The target was sulfurtransferase complex subunit TusB from Nitrospirota, possibly a single domain of it.

Target sequence: MKTLHILRKTSEPIALEAIQSDPRAAVLLIQDAVLTKGVFPVETYACREDLDARGIDRSFRPVDYNDIARLIVEYDRVITW

Starting nanobody, numbered sequentially rather than by an antibody scheme: QVQLVESGGGLVQAGGSLRLSCAASGSTSNIAYMGWYRQAPGKQRELVAAIFTSGIRVYADSVKGRFTISRDNAKNTVYLQMNSLKPGDTAVYYCNLGKWDGNIMNQYWGQGTQVTVSS

All structures and binding outcomes described here were computed, not measured.

The first variant combined p.Phe52Asn and p.Val58Ile in CDR2. In the starting nanobody, which served as the parent, Phe52 lay against target helix residues Ala69, Ile72 and Val73, and Val58 against target Ala69 and Arg70. Predicted binding after these mutations was weaker. Ile58 kept the valine's contacts and binder Ile56 reached target Tyr65, but Asn52 only grazed Ala69. A small polar amide probably covered this hydrophobic patch poorly.

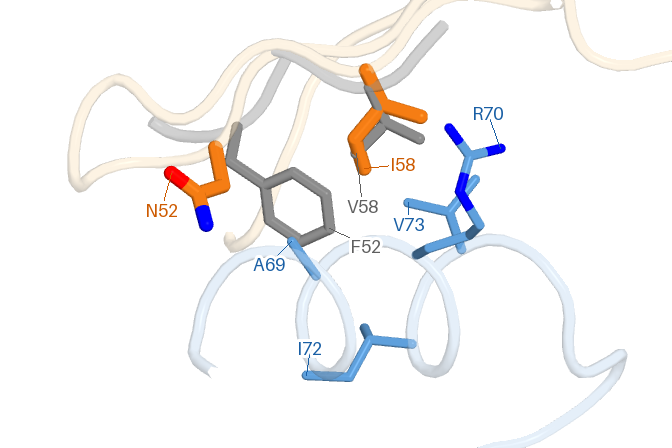
Mutations p.Val58Ile and p.Phe52Asn near target Ala69, Arg70, Ile72 and Val73, with old side chains gray, new ones orange and target residues blue. Each close-up shows one of several predicted models, with close polar atoms joined by dashes; a bond that most other predictions lack is treated as absent in the text.

Next, p.Phe52Thr was joined by p.Asn103Ile and p.Ile104Phe in CDR3. Phe52 covered the target helix, Asn103 hydrogen-bonded to target Thr80 through both backbone and side chain, and Ile104 contacted target strand residues Arg77 and Ile79. When these mutations were made, predicted binding fell sharply. No reliable complex emerged, and with both helix and strand contacts altered, no single mutation could be blamed.

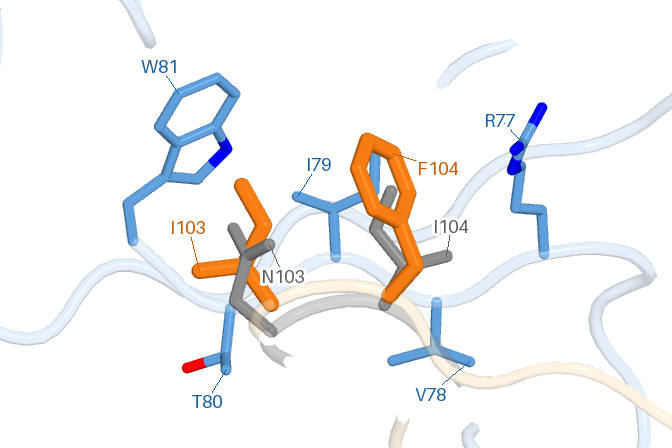
Mutations p.Asn103Ile and p.Ile104Phe beside target Arg77 to Trp81.

The CDR3 pair p.Ile104Thr and p.Asn106Gln replaced the isoleucine resting on target Arg77 and Ile79 and an asparagine that just reached Arg77. The predicted affinity trailed the parent's by a wide margin. The binder could not be placed with confidence. Threonine retains a branched shape but adds a hydroxyl, which may have been unwelcome beside Ile79, although the mutations were not separated.

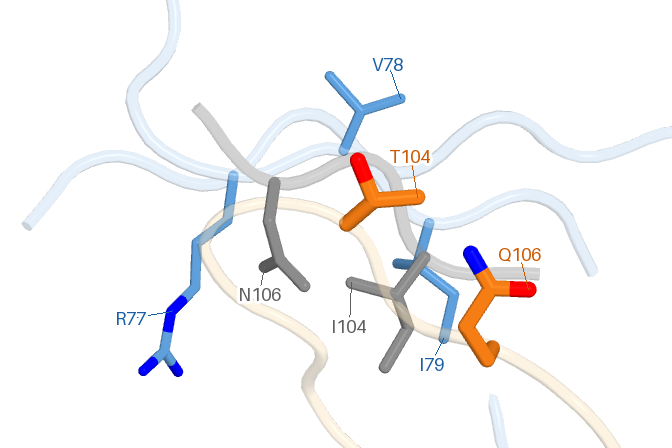
Mutations p.Ile104Thr and p.Asn106Gln beside target Arg77, Val78 and Ile79.

Another CDR3 variant carried p.Ile104Val and p.Gln107Lys. Ile104 sat on the target strand, while Gln107 hydrogen-bonded to the backbone of target Val73 and Tyr75 and lay against Asp76. The model suggested higher affinity than before, and this variant became the parent. Val104 touched the strand only lightly, but Lys107 retained the glutamine's contacts and added a bond to the backbone of target Ile72. Binder Tyr37 and Ala50 now packed against target Val73, and binder Met105 against target Val78. Backbone carbonyls at the end of a helix often welcome a positive charge, which may explain the gain, though the valine could have contributed.

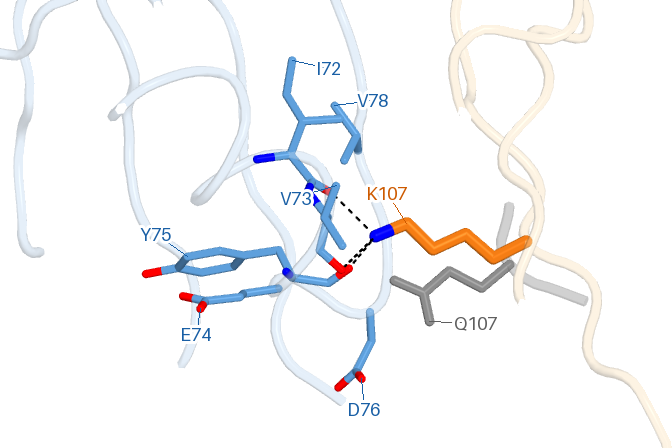
Mutation p.Gln107Lys among target Ile72 to Asp76 and Val78.

In CDR2, p.Phe52Ser, p.Val58Arg and p.Tyr59Phe were introduced together. Phe52 and Val58 lined the target helix, and the backbone of Tyr59 hydrogen-bonded to target Arg70. The mutations left a much weaker predicted binder, with no dependable binding geometry. Serine would have removed hydrophobic cover, and an arginine at 58 might have repelled target Arg70.

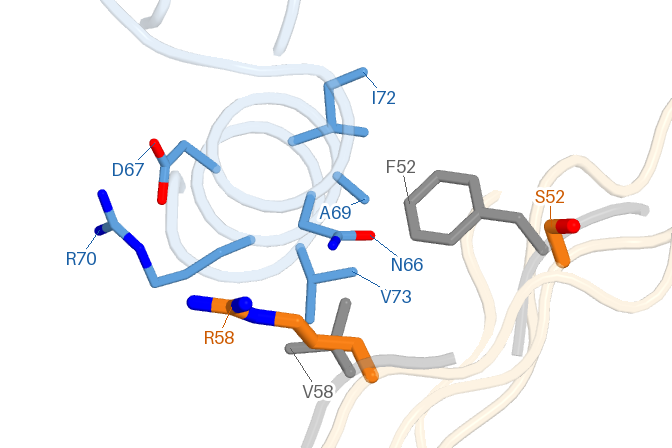
Mutations p.Val58Arg and p.Phe52Ser near target Asn66, Asp67, Ala69, Arg70, Ile72 and Val73.

The following variant paired p.Tyr33Phe in CDR1 with p.Val58Ile. Tyr33 contacted target Ile72 and Val73, and Val58 target Ala69 and Arg70. The computed verdict was essentially no change, and the parent was retained. Phe33 preserved the tyrosine's packing and Ile58 extended to Val73, while binder Asn103 lost a backbone bond to target Thr80. The tyrosine hydroxyl thus seemed dispensable. The apparent tolerance of Ile58 also pointed to Asn52 as the liability in the first variant.

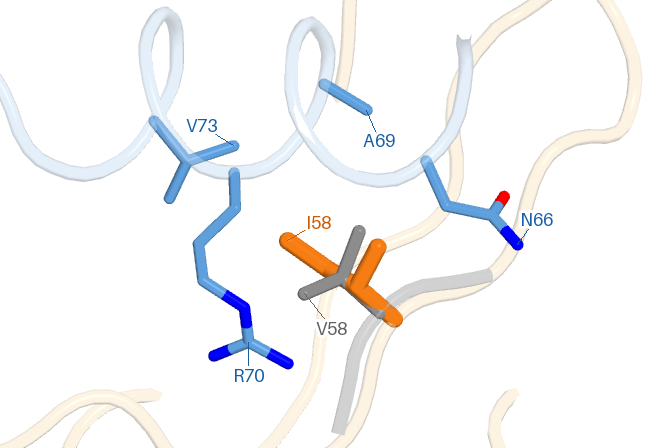
Mutation p.Val58Ile near target Asn66, Ala69, Arg70 and Val73.

Mutations p.Tyr33Arg and p.Ile56Pro replaced the CDR1 ring on target Ile72 and Val73 and a CDR2 side chain on target Tyr65. Binding afterwards was predicted to be far weaker. Arg33 reached only Val73, and Pro56 made no lasting contact. Although binder Val104 gained packing on target Arg77, binder Trp100 and Met105 lost theirs on target Val78, and Lys107 lost its bond to target Ile72. A charge on the hydrophobic patch, a proline-distorted loop, or both could have been responsible.

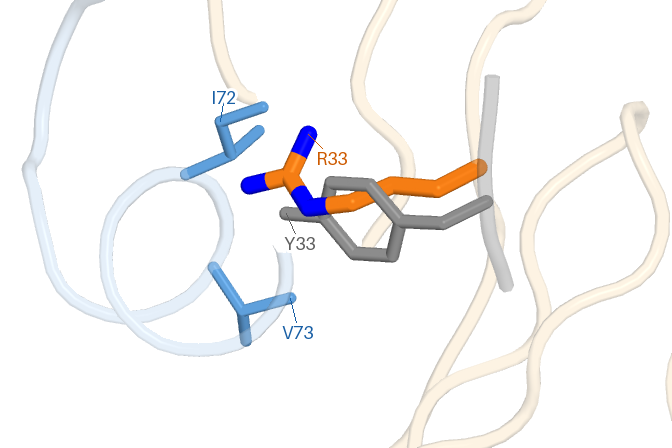
Mutation p.Tyr33Arg beside target Ile72 and Val73.

A further variant combined p.Tyr33Phe with p.Asp101Glu and p.Met105Arg in CDR3. Tyr33 lay on target Ile72 and Val73, and Asp101 had no persistent partner. Met105 contacted target Ile72 and Val78 and paired backbone to backbone with Val78. With these mutations predicted binding rose, and all were carried forward. Phe33 packed as before and Glu101 remained free. Arg105 kept the backbone pairing, lay along target Arg77 and Val78, and hydrogen-bonded to the backbone of target Ile72, Tyr75 and Asp76, while binder Lys107 gave up its bond to Ile72. Arginine was the likeliest contributor, since its guanidinium group can engage several carbonyls at once.

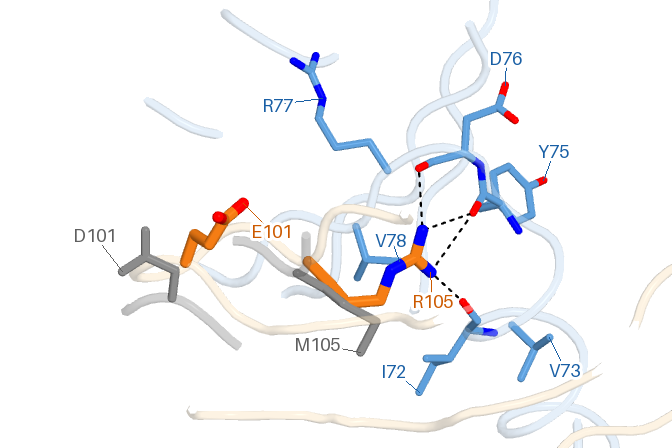
Mutations p.Met105Arg and p.Asp101Glu with target Ile72, Val73 and Tyr75 to Val78.

Mutations p.Phe52Leu and p.Val104Ile altered the ring over target Ala69, Ile72 and Val73 and the valine on target Arg77 and Ile79. The computed affinity roughly equalled that of the parent, which was kept. Leu52 still covered Ala69 and Val73, and Ile104 contacted Arg77. Binder Phe33 lost target Ile72, while binder Ile56 gained Ala69. Position 52 therefore appeared to need hydrophobic bulk more than aromaticity.

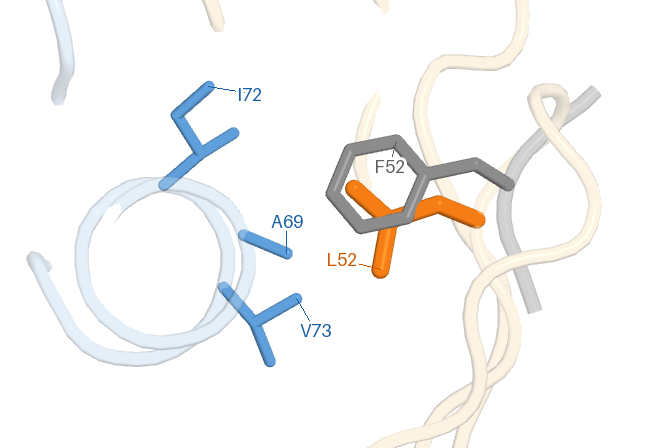
Mutation p.Phe52Leu beside target Ala69, Ile72 and Val73.

The pair p.Arg105Met and p.Asn106Arg shifted the arginine one place along CDR3. Arg105 bonded to the backbone of target Ile72, Tyr75 and Asp76, whereas Asn106 merely brushed target Arg77. The model put affinity lower than before. Met105 packed on Ile72 and kept its contacts with target Val78, but could not supply the side-chain bonds, and Arg106 found no stable partner. Binder Lys107 regained its bond to Ile72 but left Asp76. The charge seemed useful only when suitably placed.

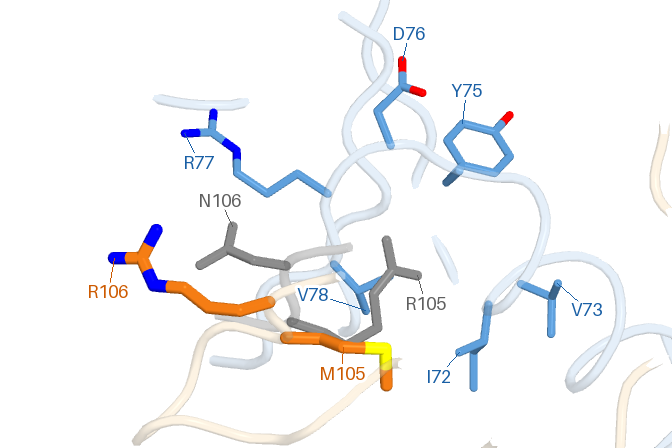
Mutations p.Arg105Met and p.Asn106Arg with target Ile72, Val73 and Tyr75 to Val78.

Another variant carried p.Phe33Ser, p.Trp100Arg and p.Lys107Tyr. Phe33 contacted target Ile72 and Val73, CDR3 Trp100 covered target Val78 and Thr80, and Lys107 bonded to the Val73 backbone beside target Asp76. The result was a far weaker predicted binder. Ser33 scarcely reached Val73 and Arg100 made no sustained contact. Tyr107 stayed against Asp76 and bonded to the Ile72 backbone, while binder Arg105 lost its bonds to target Ile72 and Tyr75. Lost aromatic packing and a disturbed hydrogen-bond network probably both mattered.

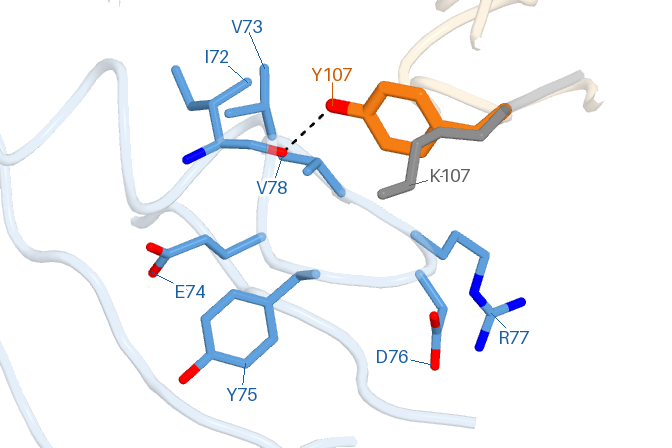
Mutation p.Lys107Tyr beside target Ile72 to Val78.

Mutations p.Arg105Met and p.Lys107Gln restored the starting residues at both positions, replacing the side chains bonded to the target backbone between Ile72 and Asp76. The predicted effect on binding was a loss. Met105 contacted target Ile72 and remained paired with Val78, and Gln107 bonded to the backbone of target Val73 and Tyr75 without packing on Asp76. Both variants that restored methionine had now fallen behind, supporting a role for Arg105.

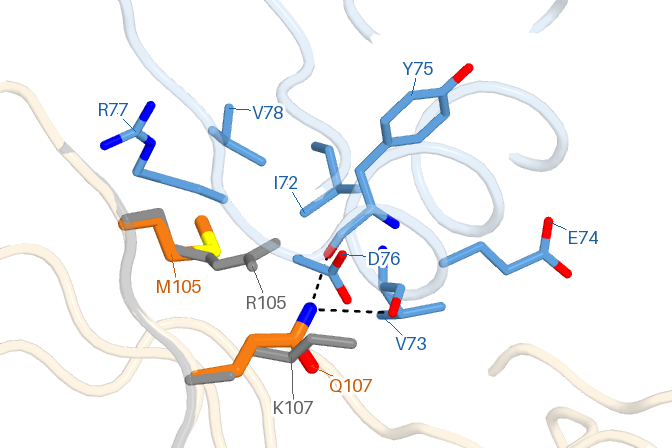
Mutations p.Arg105Met and p.Lys107Gln beside target Ile72 to Val78.

Next came p.Val58Thr and p.Asn103Leu, at the valine on target Ala69 and Arg70 and the asparagine bonded to target Thr80. Predicted binding after these mutations was much weaker. Thr58 made only marginal contact with Arg70. Leu103 preserved the main-chain bonds but had no amide to bond to the Thr80 backbone. Each mutation plausibly mismatched its site, one adding polarity at a packing contact and the other removing it at a hydrogen bond.

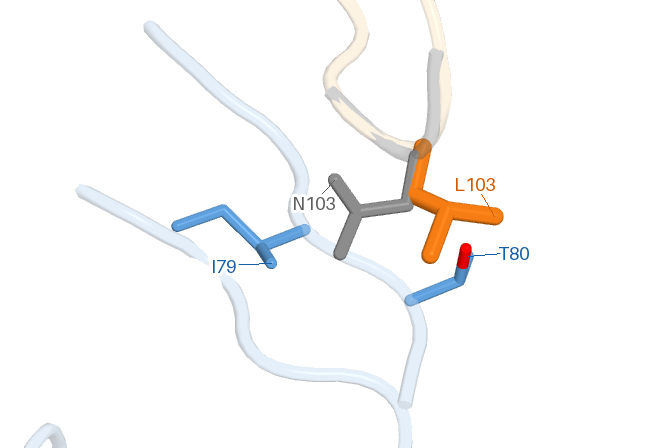
Mutation p.Asn103Leu beside target Ile79 and Thr80.

In CDR1, p.Thr28Ile and p.Ala32Asn replaced residues with no consistent target contact. When they were introduced, predicted binding went up, and the variant became the parent. Ile28 remained unengaged and Asn32 just grazed target Ile72. Binder Phe33 lost its contact with Ile72, and binder Asn103 and Arg105 each lost a bond, to target Thr80 and Asp76 respectively. The contacts did not explain the gain.

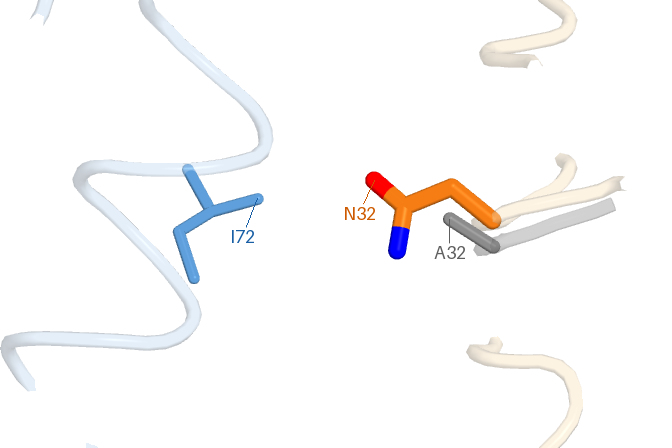
Mutation p.Ala32Asn near target Ile72.

Mutation p.Val58Ile was then combined with p.Arg105Phe. Val58 rested on target Ala69 and Arg70, while Arg105 bonded to the backbone of target Ile72 and Tyr75 and paired with Val78. The predicted affinity fell far short of the parent's, and no trustworthy complex was obtained. Since Ile58 had been tolerated earlier, the likelier cause was Phe105, whose ring cannot donate hydrogen bonds to carbonyls.

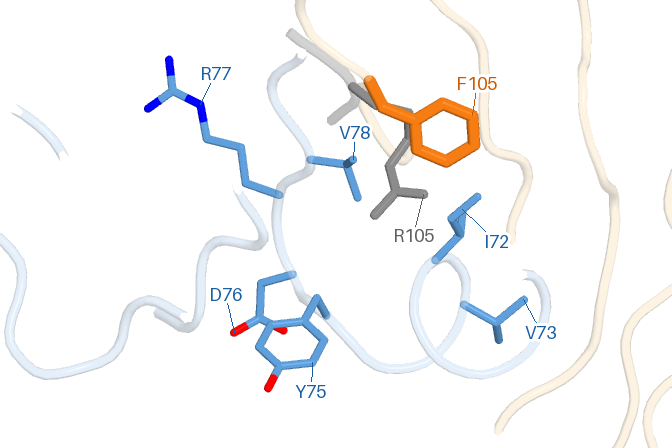
Mutation p.Arg105Phe with target Ile72, Val73 and Tyr75 to Val78.

Mutations p.Phe33Leu, p.Val104Ile and p.Arg105Tyr replaced the ring on target Val73, the valine on target Arg77 and Ile79, and the backbone-binding arginine. The model indicated much lower affinity than before, again without a well-defined binding mode. Ile104 had been tolerated previously, so suspicion fell on the rigid ring at 105, although Leu33 may have contributed.

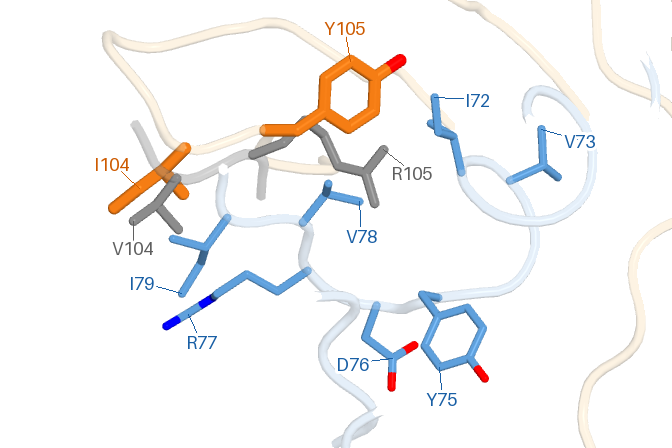
Mutations p.Arg105Tyr and p.Val104Ile with target Ile72, Val73 and Tyr75 to Ile79.

The best design carried p.Thr28Ile, p.Ala32Asn, p.Tyr33Phe, p.Asp101Glu, p.Ile104Val, p.Met105Arg and p.Gln107Lys. It was predicted to bind far better than the starting nanobody, through a confidently modelled interface.

Final sequence: QVQLVESGGGLVQAGGSLRLSCAASGSISNINFMGWYRQAPGKQRELVAAIFTSGIRVYADSVKGRFTISRDNAKNTVYLQMNSLKPGDTAVYYCNLGKWEGNVRNKYWGQGTQVTVSS

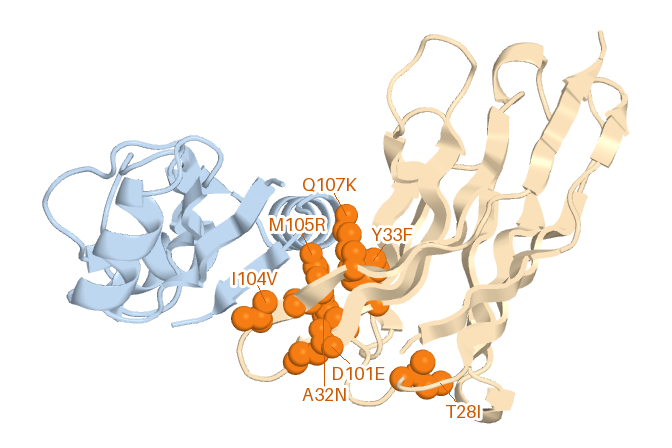
The final complex, with the target pale blue, the binder pale orange and side chains that differ from the start as orange spheres.

Overall, the predictions favored hydrophobic cover on the target helix at Ala69, Ile72 and Val73. This came from an aromatic ring at binder position 33, phenylalanine or leucine at 52 and valine or isoleucine at 58, supported by Tyr37, Leu47 and Ala50. At the helix end, they favored flexible, positively charged donors, binder Arg105 and Lys107, directed at the backbone of target Ile72, Val73 and Tyr75. Along target Arg77 to Thr80, they favored backbone pairing through binder positions 103 and 105, together with Trp100, the Asn103 amide and valine or isoleucine at 104.

The predictions disfavored variants with small polar or charged residues at binder positions 33, 52 and 58, arginine at 100, aliphatic replacements for Asn103, threonine or phenylalanine at 104, or aromatic rings at 105 and 107. Because every variant carried several mutations, these preferences remained inferences.